The starting design is a 74-residue helical minibinder directed against a MoaD/ThiS family protein from the TACK group of archaea. All structures and binding effects described here are computed predictions, and none has been measured.

Target sequence: MIKVRFLGHLAAQFKEEMEFPEDKISVEGLLNRLNLREGPKITRANTLILVNGVEVSALKGDKTEVKAGDLITLIPISHGG

Starting design: MSEEELEVLEKLELYFKKHMEKFEKAGDKELYEILKKSYEVIKEGFKEGRLGREDVLEKARRTIRRIYELFEQN

Structure prediction before any mutation:
């Protein structure tokens, strides 16, 4: 299972933590899955994305591959916090 | 390790240390830890030959920019 932790308003929109059954998926693929819901889109521009505590720019950005056992953390970025 | 490679590692360390000190002084432990872990991944990739000089510098710049975007909202 791939775990996704949601902070801020994302925790209210989804829940604090979700699990996905894929053995592996790209960060971009994961965001596409999450964005199938109605409402504001989760993007690299409005969200800080961590894989096991590492910001994805230090990895491969959108092409970063996440695997079963990884923890992805999504932290909304707003200008009024 | 070549002199060029040592210069890359020194530049990477000095760049990250500058920003880690800023978050430490601001008391932002979460941002400090994200920066530290990201630095360690970039450094390891370079030392193991997975990342070239330009990749290291680009990843460092982008990581720090993203972390500052979060810092500025707080």

The binder meets the target with its second and third helices. Helix 2 lies across target Leu50, the Gly53–Glu55 loop and Ala58. Helix 3 runs from target Ala58 and Leu59, past Arg44 and Thr47, to the Ile75–Ser78 stretch near the target's C terminus. Each design below changes binder residues in the best design so far, called the parent.

## Design 1: positions 37 and 42

Lys37→Arg and Ile42→Val alter helix 2 residues that rest on target Gly53 and Ala58, respectively. The design scores below the parent and is dropped. Both new side chains keep those partners, but binder Lys59 no longer lies against target Ala58. The shorter valine may loosen the packing there, although this pair does not isolate it.

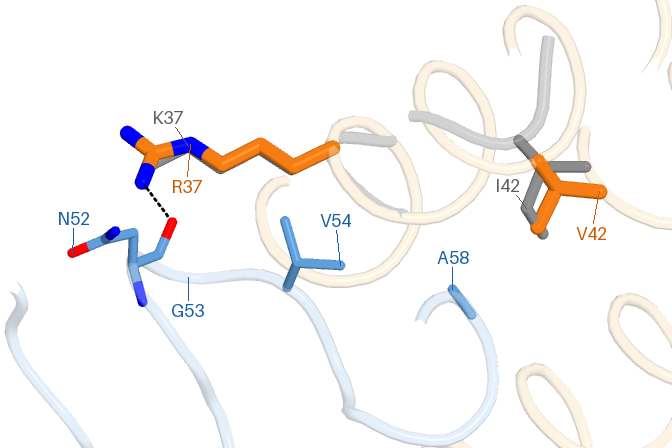
Lys37→Arg and Ile42→Val, with old side chains in gray, new ones in orange, and target Gly53, Val54 and Ala58 in blue. Throughout, dashed lines are the polar contacts of just the one model drawn; only those that persist from model to model count as bonds in the text.

## Design 2: positions 38 and 70

Ser38→Asn replaces a serine hydrogen-bonded to the backbone of target Glu55, and Leu70→Ile reshapes a contact with target Ile75. The pair is predicted to be damaging and is not kept. Asn38 adds a bond to the Glu55 side chain, and Ile70 shifts to target Leu48 and Ile77. However, binder Thr63 and Gln73 each lose a bond to the target backbone, suggesting that helix 3 sits less well.

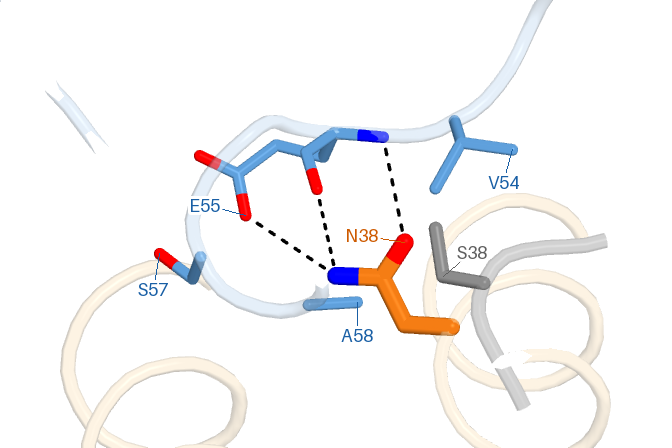
Ser38→Asn beside target Val54, Glu55 and Ala58.

## Design 3: positions 34 and 66

Ile34→Tyr enlarges the residue covering target Leu50. Arg66→Lys replaces an arginine that bonds to the backbone of target Arg44 and Thr47 and leans on Glu55. The result scores far below the parent, which is retained. No reliable binding arrangement emerges, so contacts cannot explain the loss. Tyrosine may be too bulky for the space over Leu50.

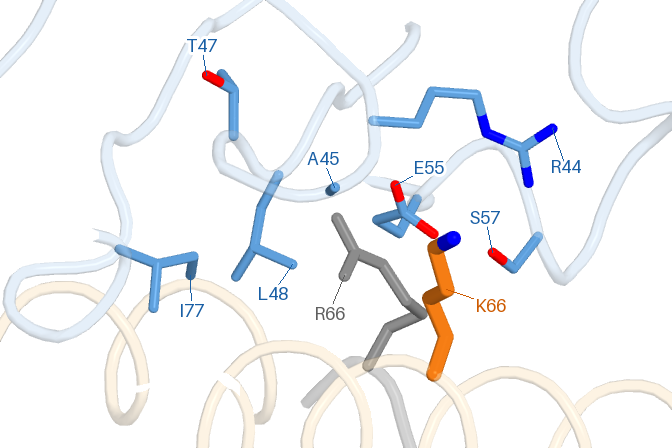
Arg66→Lys with target Arg44, Thr47 and Glu55.

## Design 4: positions 66 and 73

Arg66→Lys, close to the positive charge of target Arg44, is now paired with Gln73→Ala. The glutamine touches target Ile77 and bonds to the backbone of Pro76 and Ser78. This design scores above the parent and replaces it.

Lys66 keeps the Arg44 backbone bond and the Glu55 contact while reaching target Leu48. Ala73 sits against target Ile77 and Ser78, and binder Leu70 also gains Ile77. Less charge repulsion and closer nonpolar packing may outweigh the lost hydrogen bonds, but neither change can be credited alone.

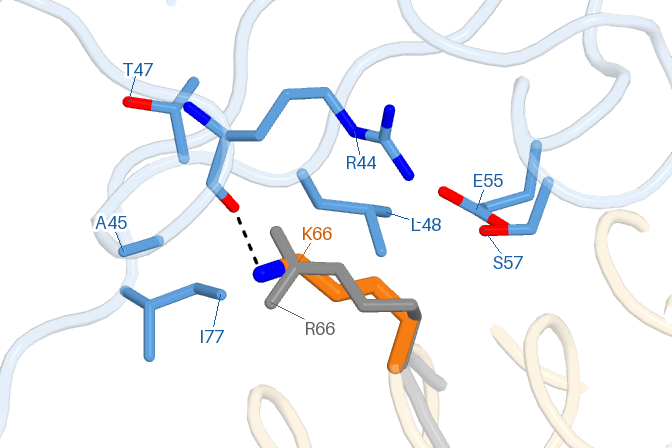
Arg66→Lys among target Arg44, Leu48 and Glu55.

## Design 5: positions 38 and 69

Ser38→Thr adds a methyl group at the bond to the target Glu55 backbone, while Glu69→Met removes a charge lying against target Ile77. The combination scores below the parent and is set aside. Both contacts persist, and Thr38 also meets target Val54. Binder Thr63 trades its target Ala58 backbone bond for one to Glu55, and binder Lys66 nears the like charge of target Arg44. These shifts may account for the loss.

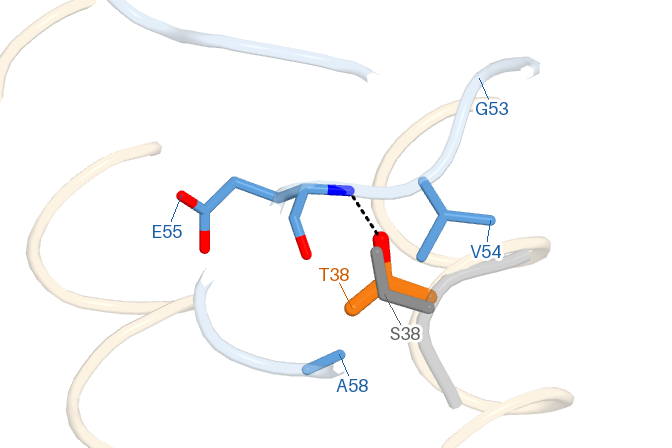
Ser38→Thr next to target Val54 and Glu55.

## Design 6: positions 36 and 70

Lys36→Ala shortens a residue with no consistent target partner, and Leu70→Thr replaces one spanning target Ile75 and Ile77. Predicted to be damaging, the changes are discarded. Ala36 stays out of contact, while Thr70 reaches only target Leu48. A small, partly polar side chain probably covers this hydrophobic patch poorly.

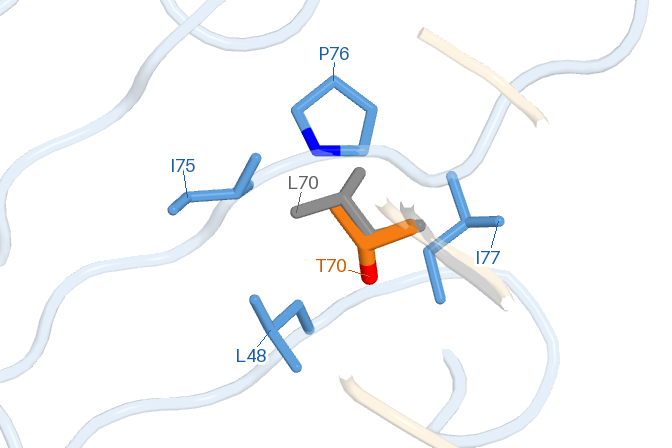
Leu70→Thr facing target Leu48, Ile75 and Ile77.

## Design 7: positions 41 and 66

Val41→Thr introduces a hydroxyl against target Val54. Lys66→Gln neutralizes the residue lying among target Arg44, Leu48 and Glu55. The design scores far below the parent and is dropped. Thr41 still touches Val54, and Gln66 keeps the Arg44 bond and Glu55 contact but loses Leu48. Burying a hydroxyl, or removing a positive charge beside Glu55, could each be costly.

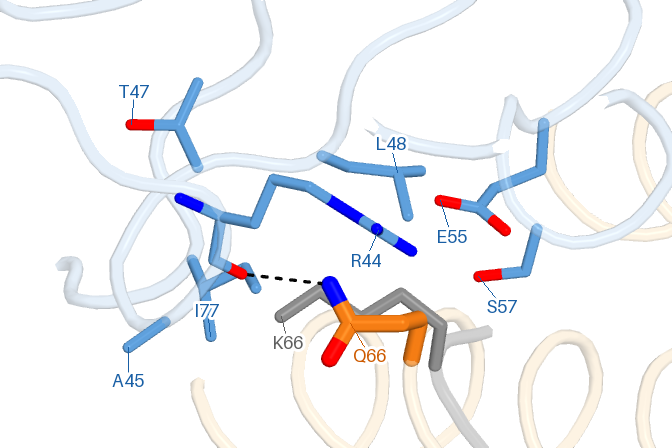
Lys66→Gln with target Arg44, Leu48 and Glu55.

## Design 8: positions 42 and 66

Ile42→Val trims the side chain on target Ala58, and Lys66→Leu puts a hydrocarbon where lysine bonds to the target Arg44 backbone. The pair is predicted to be severely damaging, so the parent stands. Val42 retains Ala58, but Leu66 loses the bond and only grazes its surroundings. This site seems to need lysine's reach and charged tip, though the valine may share the blame.

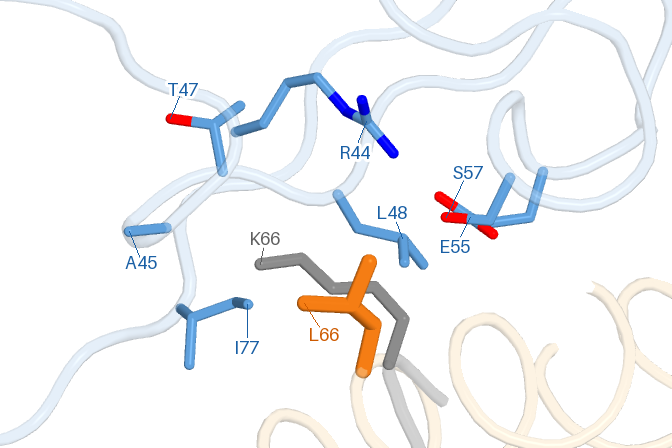
Lys66→Leu near target Arg44, Leu48, Glu55 and Ser57.

## Design 9: positions 59 and 74

Lys59→Gln changes a residue that touches target Ala58 and bonds to the target Leu59 backbone. Asn74→Ser changes the binder's last residue, which has no lasting contact. The design scores below the parent and is not adopted. Gln59 moves to target Val54, while Ser74 meets target Ser78 and bonds to the His79 backbone. Contacts at a presumably mobile chain end may not repay the loss of the lysine's bond.

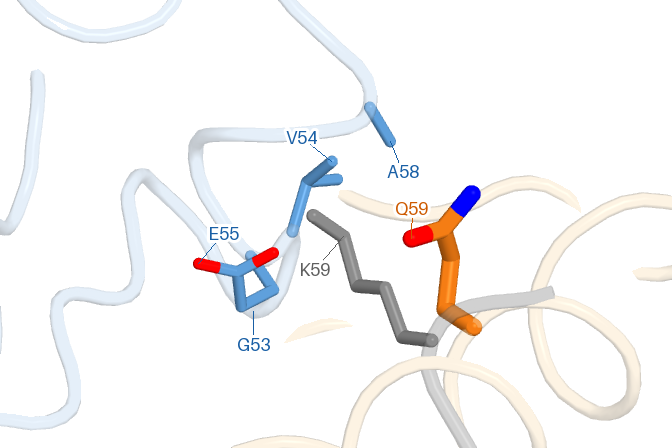
Lys59→Gln near target Val54 and Ala58, with the old binder overlaid on the new pose.

## Design 10: positions 70 and 74

Leu70→Phe places a ring where leucine contacts target Ile75 and Ile77, and Asn74→Arg lengthens the unengaged terminal side chain. The changes are predicted to be advantageous, and both carry forward. Phe70 covers target Leu48 as well as both isoleucines, whereas Arg74 finds no regular partner. Fuller burial of the hydrophobic patch is the likely explanation, although a contribution from arginine cannot be excluded.

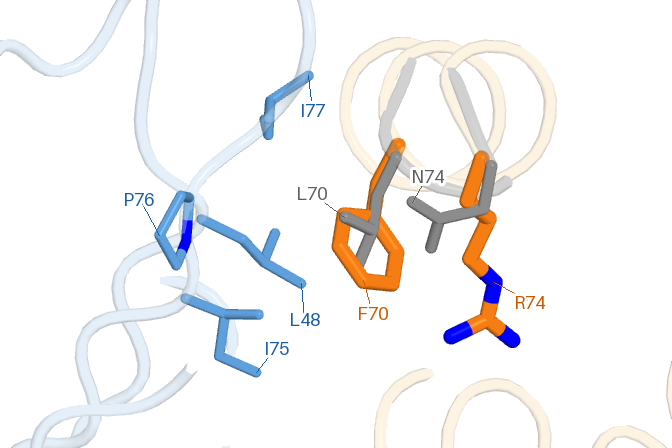
Leu70→Phe and Asn74→Arg with target Leu48, Ile75 and Ile77.

## Design 11: positions 63 and 70

Thr63→Ser alters a residue bonded to the target Ala58 backbone, and Phe70→Asn replaces the ring over target Leu48, Ile75 and Ile77. Scoring far below the parent, the design is discarded. Ser63 bonds to target Glu55 instead. Asn70 keeps Leu48 and bonds to the target Pro76 backbone but leaves both isoleucines. The new hydrogen bonds appear to be a poor substitute for nonpolar coverage.

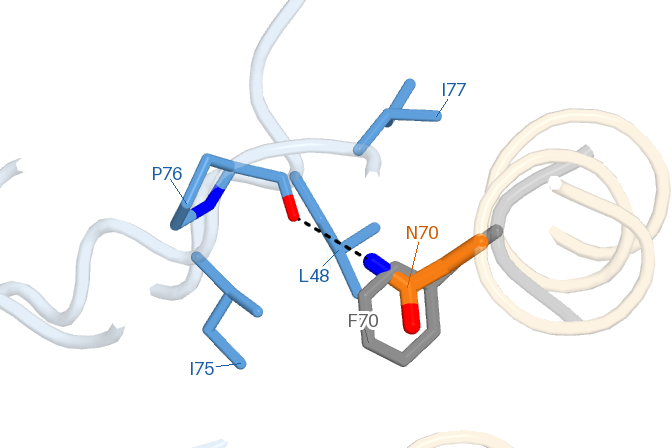
Phe70→Asn beside target Leu48, Ile75, Pro76 and Ile77.

## Design 12: positions 30 and 63

Glu30→Phe replaces an acid that only brushes target Ile75. Thr63→Val swaps a hydroxyl for a methyl at the bond to the target Ala58 backbone. The design scores above the parent and takes its place. Phe30 settles on Ile75, and Val63 fits against target Ser57 and Ala58 without the bond. Both add nonpolar contact, which plausibly explains the gain, but their shares are unknown.

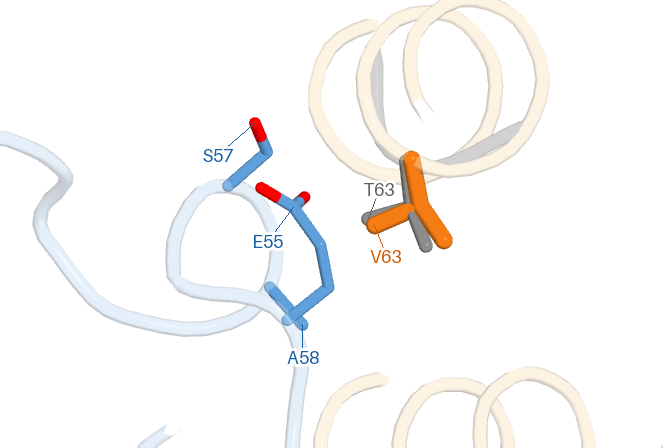
Thr63→Val with target Glu55, Ser57 and Ala58.

## Design 13: positions 68 and 72

Tyr68→Met and Glu72→Arg affect helix 3 residues that make no sustained contact with the target. They are predicted to be tolerated, but bring no clear gain and are not kept. Neither replacement engages the target, which probably explains the level result.

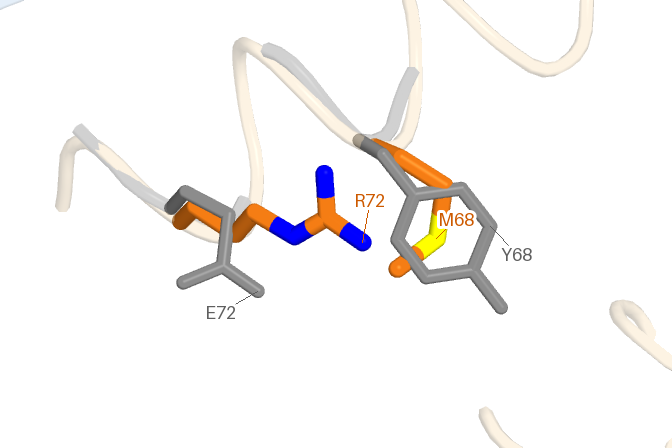
Tyr68→Met and Glu72→Arg, with no target residue near enough to show.

## Design 14: positions 37 and 59

Lys37→Ala truncates the side chain lying on target Gly53, and Lys59→Ile replaces the one bonded to the target Leu59 backbone. The design scores far below the parent and is dropped. The binder adopts a different pose, with Ala37 skimming target Leu7 and Ile75, and Ile59 on target Val54. One or both lysines may help fix the binder's orientation.

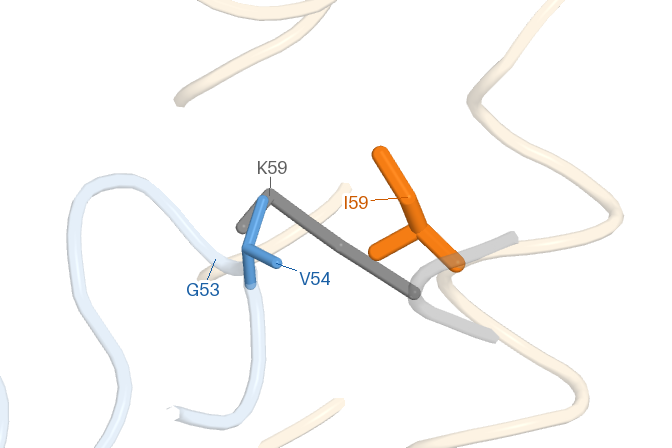
Lys59→Ile near target Gly53 and Val54, with the old binder overlaid on the new pose.

## Design 15: positions 41 and 53

Val41→Ala shrinks the residue on target Val54, while Arg53→Lys changes one without a stable partner. The design scores about level with the parent, which remains in place. Ala41 still reaches Val54, and binder Lys66 picks up target Leu48, a contact that comes and goes between designs. A smaller nonpolar residue seems sufficient at position 41.

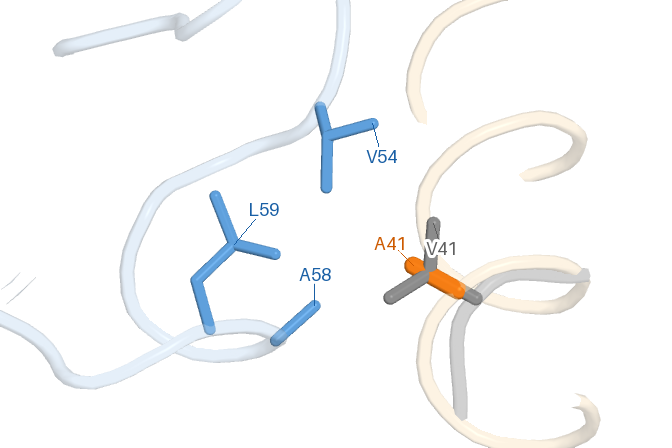
Val41→Ala alongside target Val54, Ala58 and Leu59.

## Design 16: positions 8 and 37

Val8→Ile lies in helix 1, outside the interface, and Lys37→Arg revisits the contact with target Gly53. The pair is predicted to be tolerated, and the parent is unchanged. Ile8 remains unengaged, while Arg37 rests on Gly53 as lysine does. Either long basic residue appears to serve, which points tentatively to Ile42→Val as the liability in design 1, though the parents differ.

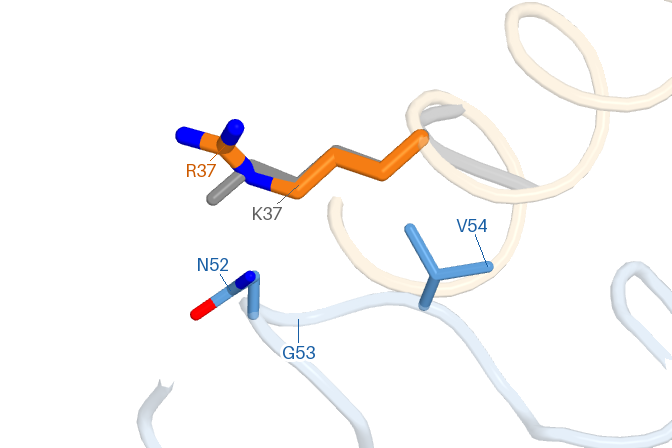
Lys37→Arg over target Asn52, Gly53 and Val54.

## Design 17: positions 34 and 63

Ile34→Ala cuts back the residue on target Leu50, and Val63→Ile enlarges the one on target Ser57 and Ala58. The changes are predicted to be strongly damaging and are discarded. Ala34 leaves Leu50 and scarcely reaches target Gly53, while Ile63 keeps both partners. Binder Phe30 now touches Leu50 but may not fill the gap. Crowding by Ile63 is also possible.

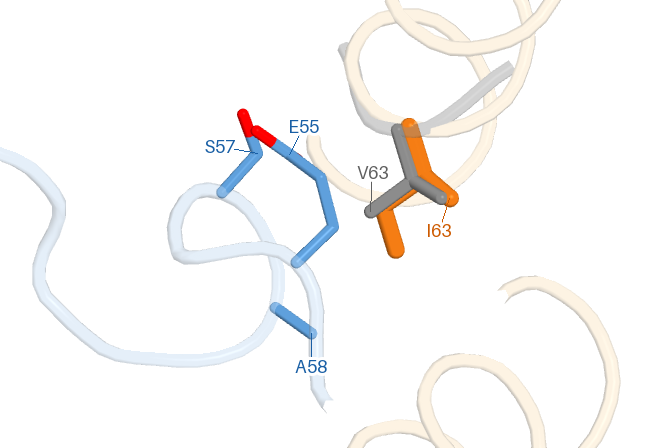
Val63→Ile beside target Glu55, Ser57 and Ala58.

## Design 18: positions 34 and 69

Ile34→Val removes a single carbon over target Leu50, and Glu69→Gln neutralizes a residue now only marginally touching target Ile77. The design scores about the same as the parent and does not replace it. Val34 holds Leu50, and binder Phe30 extends to target Leu48 and Leu50. Gln69 meets Ile77 and bonds to the target Ala45 backbone. Valine seems large enough here, and the added contacts bring no evident net benefit.

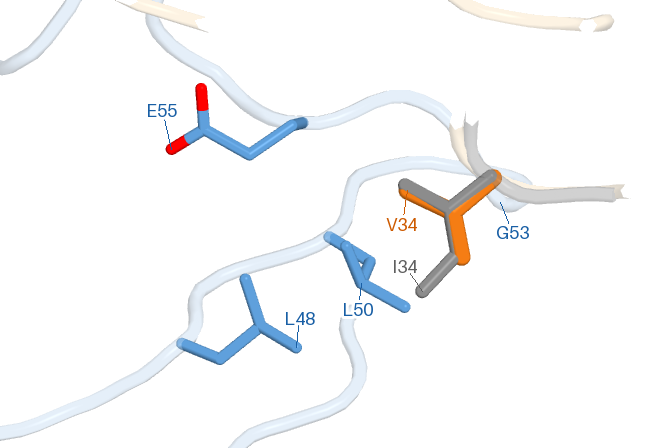
Ile34→Val with target Leu48, Leu50 and Gly53.

## The final design

Design 12 is the best overall, scoring far above the starting design with a confidently predicted interface. It carries Glu30→Phe, Thr63→Val, Arg66→Lys, Leu70→Phe, Gln73→Ala and Asn74→Arg.

Final sequence: MSEEELEVLEKLELYFKKHMEKFEKAGDKFLYEILKKSYEVIKEGFKEGRLGREDVLEKARRVIRKIYEFFEAR

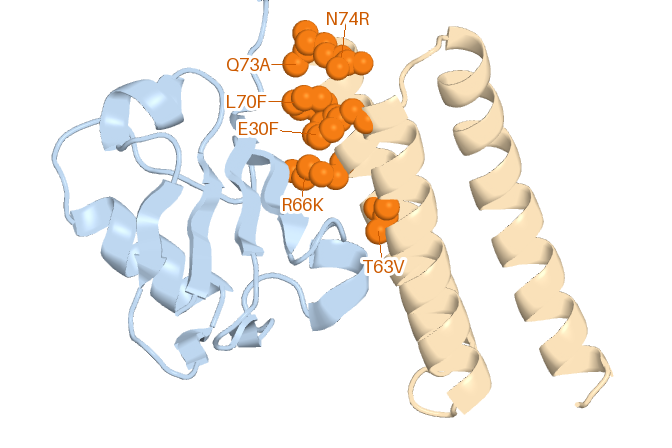
The final complex, with the target in pale blue, the binder in pale orange and side chains that differ from the start as orange spheres.

## What the target wants

Because changes come in pairs, preferences at single positions are inferences. The predictions favor broad nonpolar coverage of target Leu48, Leu50, Ile75 and Ile77, supplied by phenylalanines at binder positions 30 and 70 and isoleucine or valine at 34. Compact nonpolar binder residues complete the fit: valine or alanine at 41 on target Val54, Ile42 and Val63 around target Ala58, and Ala73 on target Ser78.

The favored polar anchors bond to the target's backbone: binder Ser38 to Glu55, binder Lys59 to Leu59, and binder Lys66 to Arg44. A long basic residue at binder position 37 covers target Gly53. The predictions argue against small polar residues at binder position 70, alanine or tyrosine at 34, shortening Ile42, enlarging Ser38, and neutral replacements for Lys59 or Lys66. Extra hydrogen bonds are not predicted to help when they come at the expense of these anchors or of the hydrophobic coverage.